Side-Chain Swaps in a Minibinder Against a Transposase

The target is a transposase, or possibly one domain of it: MWSEPYLETCCRSALHRLMLSGAAGRPPGMKDQPCLERLERMGLASQDTNGRYHPTPQGAARHESEILSPS

The starting design is a 94-residue minibinder: MSEEEKKVYKLGIEELEKFLKVIDSLSDDPEEIEDNFVDRVNKLEKKVSKEYFKLVERPFFALIIRILSENLTKEEVIKEVKKLIEDFKKLIKQ

Computed backbone of the complex, before any changes:
């Protein structure tokens, strides 16, 4: 079994978009909302007081490994 | 390669060709283009096991990243998708 959950393509895309959103964060209610919610359950994203999603440090690290790792 | 591996590349080509049929109807917004391409990849991902999906995972994910990070135009995305199709066809014919 994996010690870390596998990211499906939609969740990888959502995480990438989240990292690209910068300080503004990603708004709720868009098509990728279910993937953002899954990322939040995994500790890779969090919602701010305005309802916008931001990466956690774990999410940023996961994004870097998925892009920079040739696995 | 095995017949099962060839099938993964054939299914990948089918999804990429479906994407090419609809890309002209999409806006020029890189997020819309990327979202639609991700939908195609998701459909392939559901049709094959994780083991076999990993054969094609990297080139698909590389393009997904580039569309948004490089703000690729429709024309650039079409070019990259056609290149993937040709690469897969070459692999099948070996």
């Amino acid at each position: 079994m994996w010690s870390e959950p596998y990211l499906e393509t939609c969740c990888r895309s959502a995480l990438h978009r989240l990292m690209l959103s910068g300080a503004a964060g990603r708004p709720p209610g868009m098509k990728d909302q279910p993937c953002l919610e899954r990322l939040e359950r995994m500790g890779l994203a969090s919602q701010d007081t305005n309802g916008r999603y931001h990466p956690t440090p774990q999410g940023a690290a996961r994004h870097e490994s998925e892009i920079l790792s040739p696995s | 390669m095995s017949e099962e591996e060839k099938k993964v590349y054939k299914l990948g080509i089918e999804e990429l060709e479906k994407f090419l049929k609809v890309i002209d109807s999409l806006s020029d917004d890189p997020e819309e283009i990327e979202d639609n391409f991700v939908d195609r990849v998701n459909k392939l991902e559901k049709k094959v096991s994780k083991e076999y999906f990993k054969l094609v995972e990297r080139p698909f994910f590389a393009l997904i990243i580039r569309i948004l990070s490089e703000n690729l135009t429709k024309e650039e995305v079409i070019k990259e998708v056609k290149k993937l199709i040709e690469d897969f066809k070459k692999l099948i014919k070996q």

All structures here are predicted, and each effect comes from comparing modelled interfaces, with nothing measured.

The first candidate, K50R+F61M+D87E, is predicted to be beneficial. The binder's K50 rests against target Y6, and arginine, with its broad, flat tip, also reaches W2. M61 takes over the phenylalanine's contact with target R12, while position 87 makes no steady contact in either form. The extra aromatic contact may help, but the three swaps cannot be judged separately. All are kept, and this design becomes the current lead.

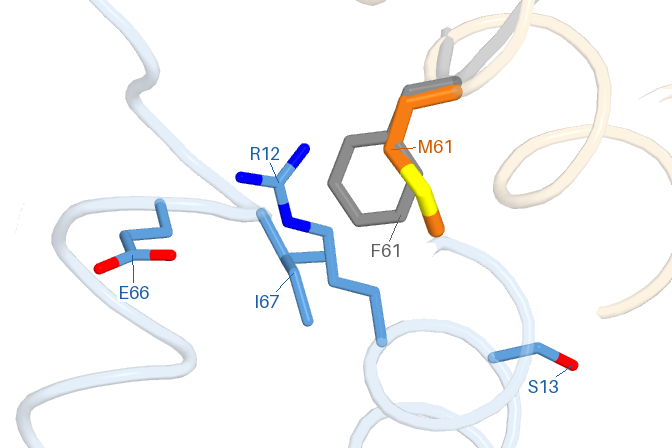
F61M near target R12, S13, E66 and I67, with the old side chain in gray, the new one in orange and target residues in blue. Throughout, dashed lines are the polar contacts of just the one model drawn; only those that persist from model to model count as bonds in the text.

D35Q, in the binder's second helix, is predicted to be neutral. Glutamine gives up the aspartate's salt bridge to target K31, still touches that lysine, and adds a hydrogen bond to R17. The gains and losses seem to balance, and D35 stays.

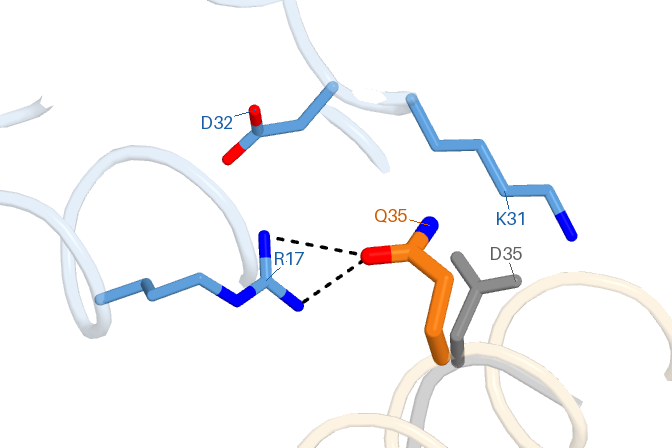
D35Q with target R17, K31 and D32.

With R50K+F53E+R58D, the design is less likely to bind, by the model, which finds no reliable placement for it. In the current lead, R50 lies against target W2 and Y6, F53 grazes Y6 and T9, and R58 touches P70. Any of the three swaps could be responsible, and none is kept.

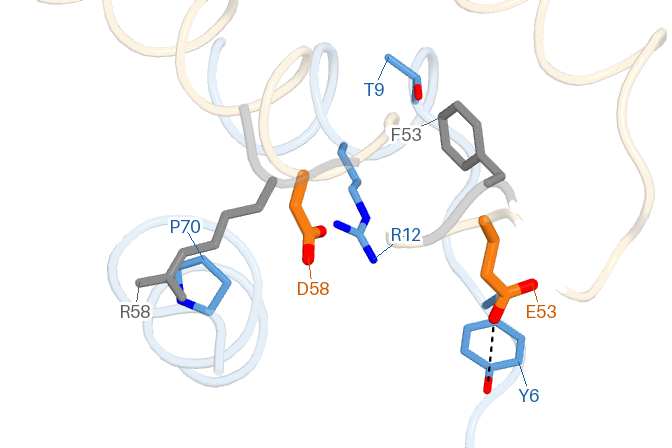
R58D and F53E with target Y6, T9, R12 and P70.

The prediction for S69D, in the third helix, is beneficial. Serine and aspartate both hydrogen-bond to target H16, but a carboxylate may be the better partner for histidine. Elsewhere, binder R58 gains a hydrogen bond to the backbone of target P70, while binder L68 loses contact with target H16 and L20. This candidate becomes the current lead.

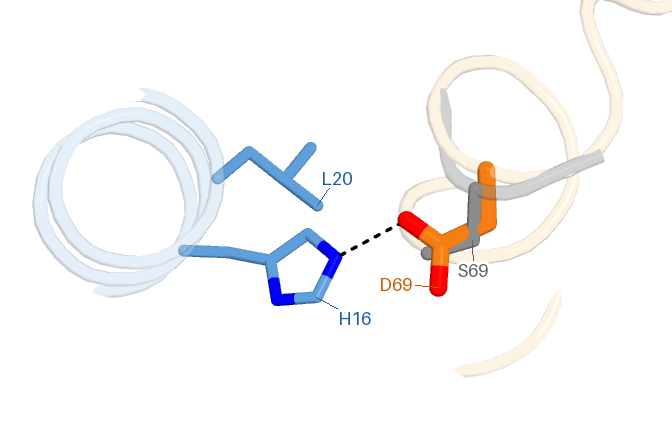
S69D with target H16 and L20.

E34H is predicted to be strongly deleterious. The binder's glutamate hydrogen-bonds to target S13 and forms a salt bridge with R17. Histidine hydrogen-bonds to both but lacks the negative charge, and nearby binder E31 loses its backbone hydrogen bond and close contact with R17. The ring probably disturbs an arginine that is better held by acids, so E34 remains.

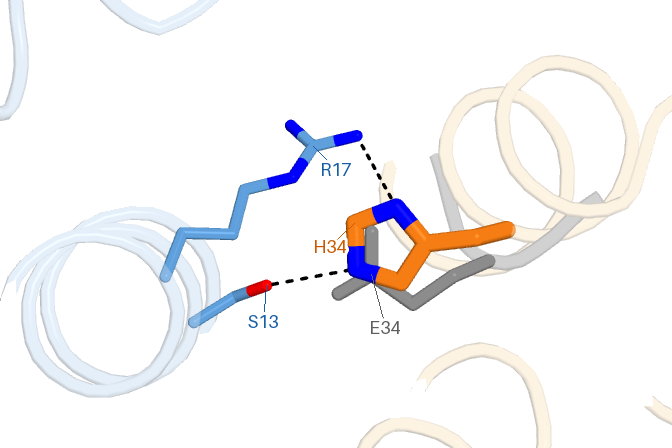
E34H with target S13 and R17.

By the model, R58H+M61R+D69F makes binding less likely. H58 still touches target P70 and S71 but loses the hydrogen bond to the P70 backbone. R61 bonds to that backbone and forms a salt bridge with target E66, yet sits close to the like charge of R12. F69 exchanges the hydrogen bond to target H16 for contact with H16, L20, H63 and I67. Repulsion or the lost polar bonds may outweigh the additions, and the set is dropped.

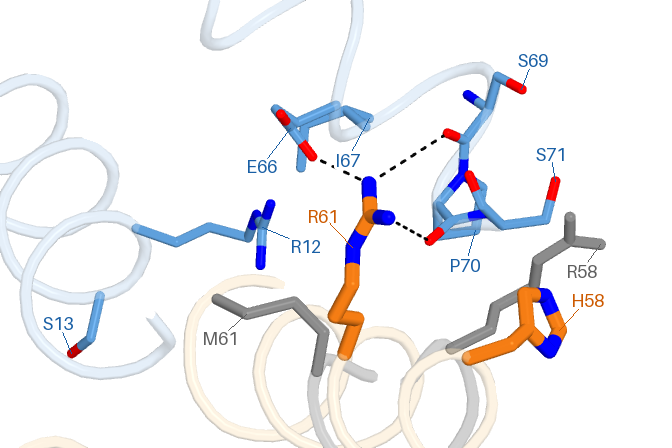
M61R and R58H with target R12, S13, E66, I67, S69, P70 and S71.

N42V comes out neutral in the prediction. Asparagine only brushes target T9 and C10, whereas valine settles against T9. However, binder V38 loses its contacts with both, so the swap appears merely to redistribute packing. The current lead stands.

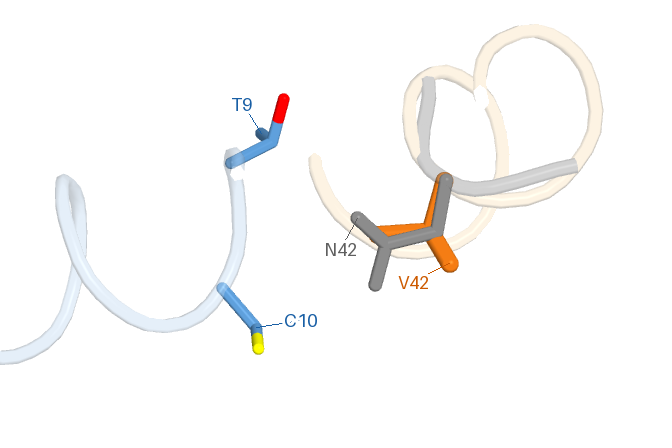
N42V with target T9 and C10.

E45N is predicted to be deleterious. From the second helix, glutamate hydrogen-bonds to target Y6 and to the side chain and backbone of T9, and lies against E8. Asparagine retains only a faint contact with E8, probably because it is too short to reach the others. E45 stays.

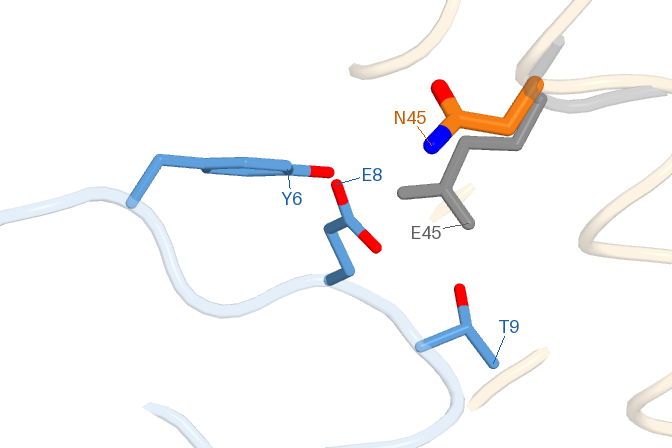
E45N with target Y6, E8 and T9.

The candidate E45P+F53L+E57Q is much less likely to bind, by the model, and has no dependable bound position. It alters the E45 hydrogen-bond network, the light contact of F53 with target Y6 and T9, and the salt bridge from E57 to target R12. Proline tends to disrupt helices, making it a plausible cause, though this combination cannot establish that. The candidate is set aside.

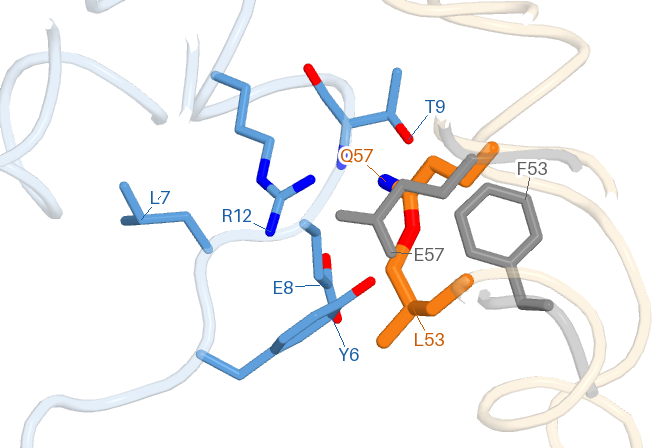
E57Q and F53L with target Y6, L7, E8, T9 and R12, the variant overlaid on the earlier design's pose.

For D69H, the predicted effect is strongly deleterious. The aspartate's hydrogen bond to target H16 disappears, and histidine hardly reaches H16 or L20. A few contacts gained elsewhere do not compensate. The site seems to prefer a small hydrogen-bonding partner, and D69 is retained.

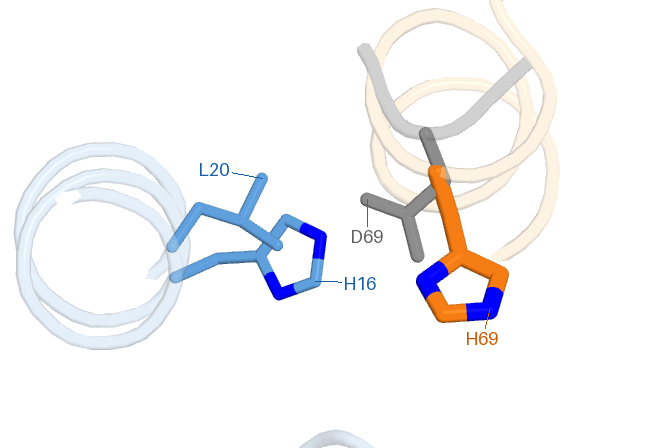
D69H with target H16 and L20.

E57Q on its own makes the design more likely to bind, by the model. Glutamine surrenders the salt bridge to target R12 but still lies against it, and hydrogen-bonds to Y6. An amide can both donate and accept hydrogen bonds, which may suit this spot, although glutamate also reaches Y6 in some candidates, so the contacts are an incomplete explanation. A swap from a losing combination can thus help alone, and this one joins the current lead.

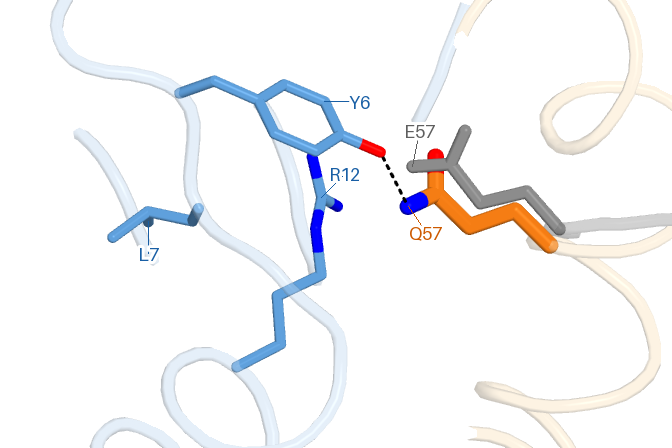
E57Q with target Y6, L7 and R12.

R50D proves strongly deleterious in the prediction. Arginine lies against target W2 and Y6 and, in the current lead, forms a salt bridge with E4. Aspartate keeps only the Y6 contact, and binder K54 also loses W2. A short acid is probably a poor match for this aromatic, acidic stretch, so R50 stays.

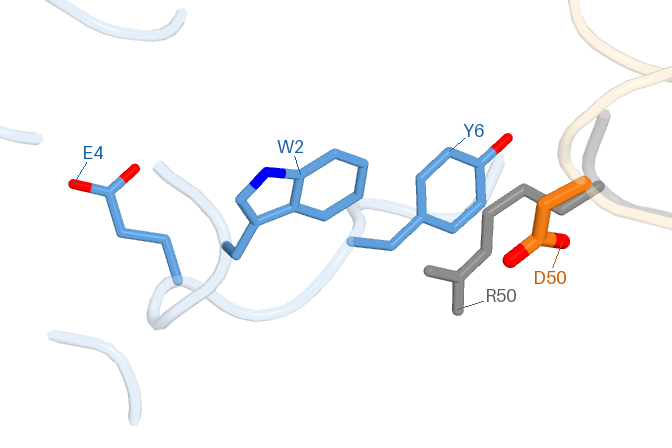
R50D with target W2, E4 and Y6.

Binding is much less likely, by the model, for E34K+E45D+I65E, which cannot be placed on the target with any certainty. The swaps reverse the charge facing target R17, shorten the side chain that bonds to T9, and put an acid where isoleucine meets H16 and I67. Each could do harm, but their shares are unknown. None is carried forward.

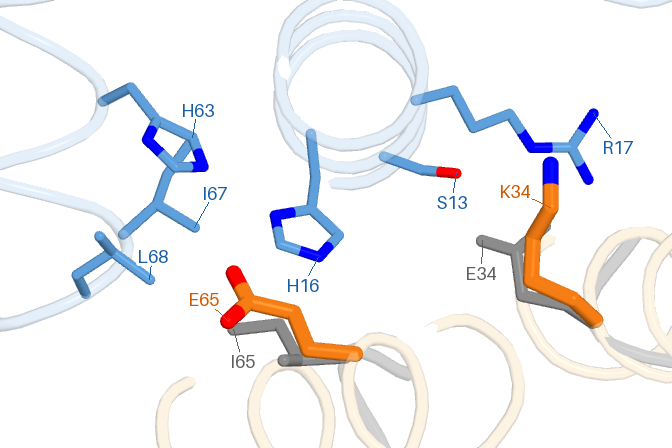
I65E and E34K with target S13, H16, R17, H63, I67 and L68, the variant overlaid on the earlier design's pose.

The model rates E32D as neutral. The binder's E32 has no steady target contact, while aspartate forms a salt bridge with target K31. Binder D39 loses its own bridge to K31, so the lysine seems simply to change partners. The current lead is unchanged.

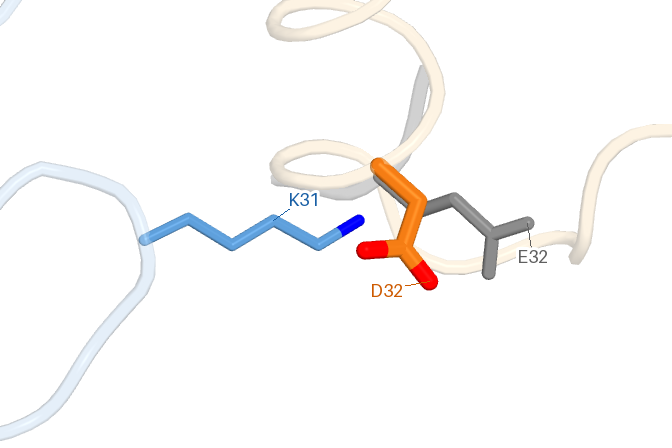
E32D with target K31.

E34D is predicted to be beneficial. Aspartate preserves both the hydrogen bond to target S13 and the salt bridge to R17. Binder I64 and L68 gain contacts with target S13 and R17, respectively, suggesting that the shorter acid lets the third helix fit more closely. Although binder R50 loses its bridge to target E4, this candidate becomes the current lead.

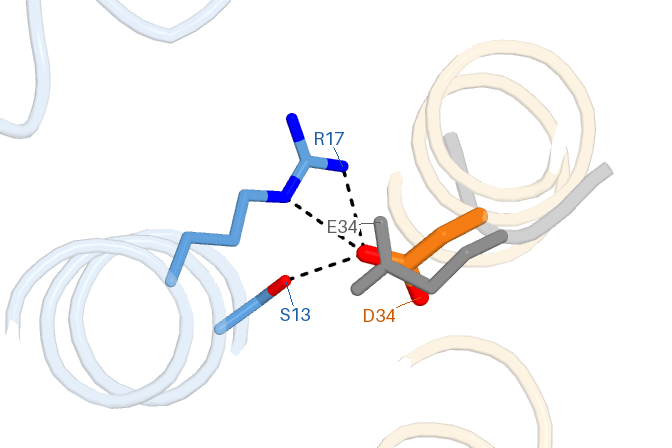
E34D with target S13 and R17.

The predicted result of D35S+E45T+Q57N is strongly deleterious, with no trustworthy bound arrangement. In the current lead, D35 pairs with target R17 and touches K31, E45 bonds to T9, and Q57 bonds to Y6. All three replacements are smaller and may fall short of these partners, but none can be singled out. They are discarded.

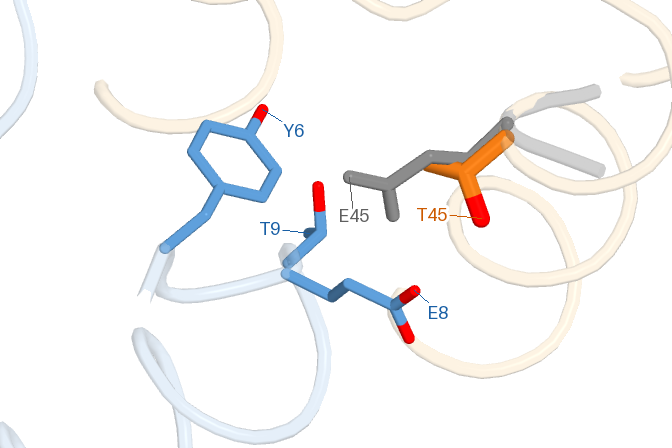
E45T with target Y6, E8 and T9, the variant overlaid on the earlier design's pose.

D34S leaves the design less likely to bind, by the model. Serine offers one hydrogen bond to target R17 in place of the salt bridge and the bond to S13, and binder I64 loses contact with S13. Small size alone appears insufficient without the negative charge, and D34 stays.

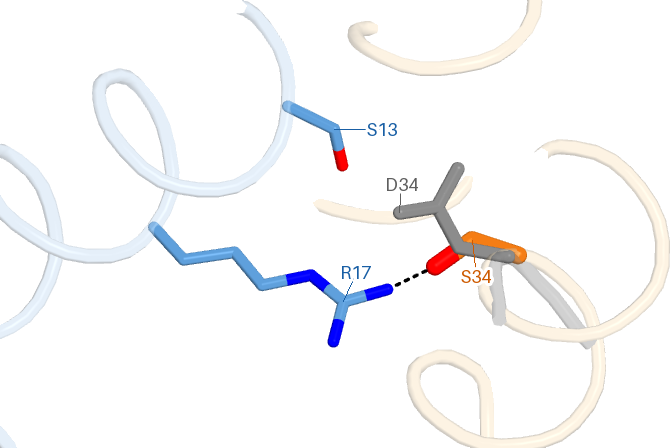
D34S with target S13 and R17.

The best design overall carries E34D+K50R+E57Q+F61M+S69D+D87E. Its interface is predicted with confidence, and by the model it is far more likely to bind than the starting design.

Its sequence is: MSEEEKKVYKLGIEELEKFLKVIDSLSDDPEEIDDNFVDRVNKLEKKVSREYFKLVQRPFMALIIRILDENLTKEEVIKEVKKLIEEFKKLIKQ

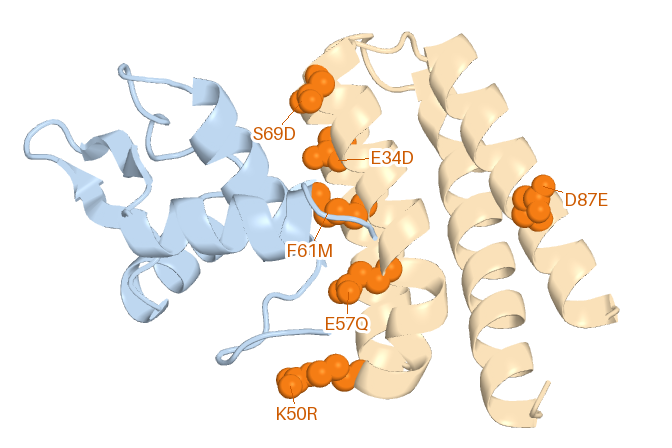
The final complex, with the target in pale blue, the binder in pale orange and side chains that differ from the start as orange spheres.

The predictions favor a binder whose second helix presents acids at 31, 34, 35 and 39 to the target's basic R17, R26 and K31. Aspartate does best at 34, where it also bonds to target S13, and glutamine is tolerated at 35. A full-length glutamate is favored at binder position 45 to reach target T9. Along the third helix, the preferred residues are arginine at 50 against target W2 and Y6, glutamine at 57 between Y6 and R12, and aspartate at 69 facing H16. The binder's V38, V41, M61, I64, I65 and L68 supply nonpolar packing and R58 bonds to the target's P70 backbone, though none of these is tested alone.

The model disfavors losing the acid at binder position 34, asparagine at 45, aspartate at 50 and histidine at 69. New contacts at 32 and 42, which come as neighbors lose theirs, bring no predicted gain.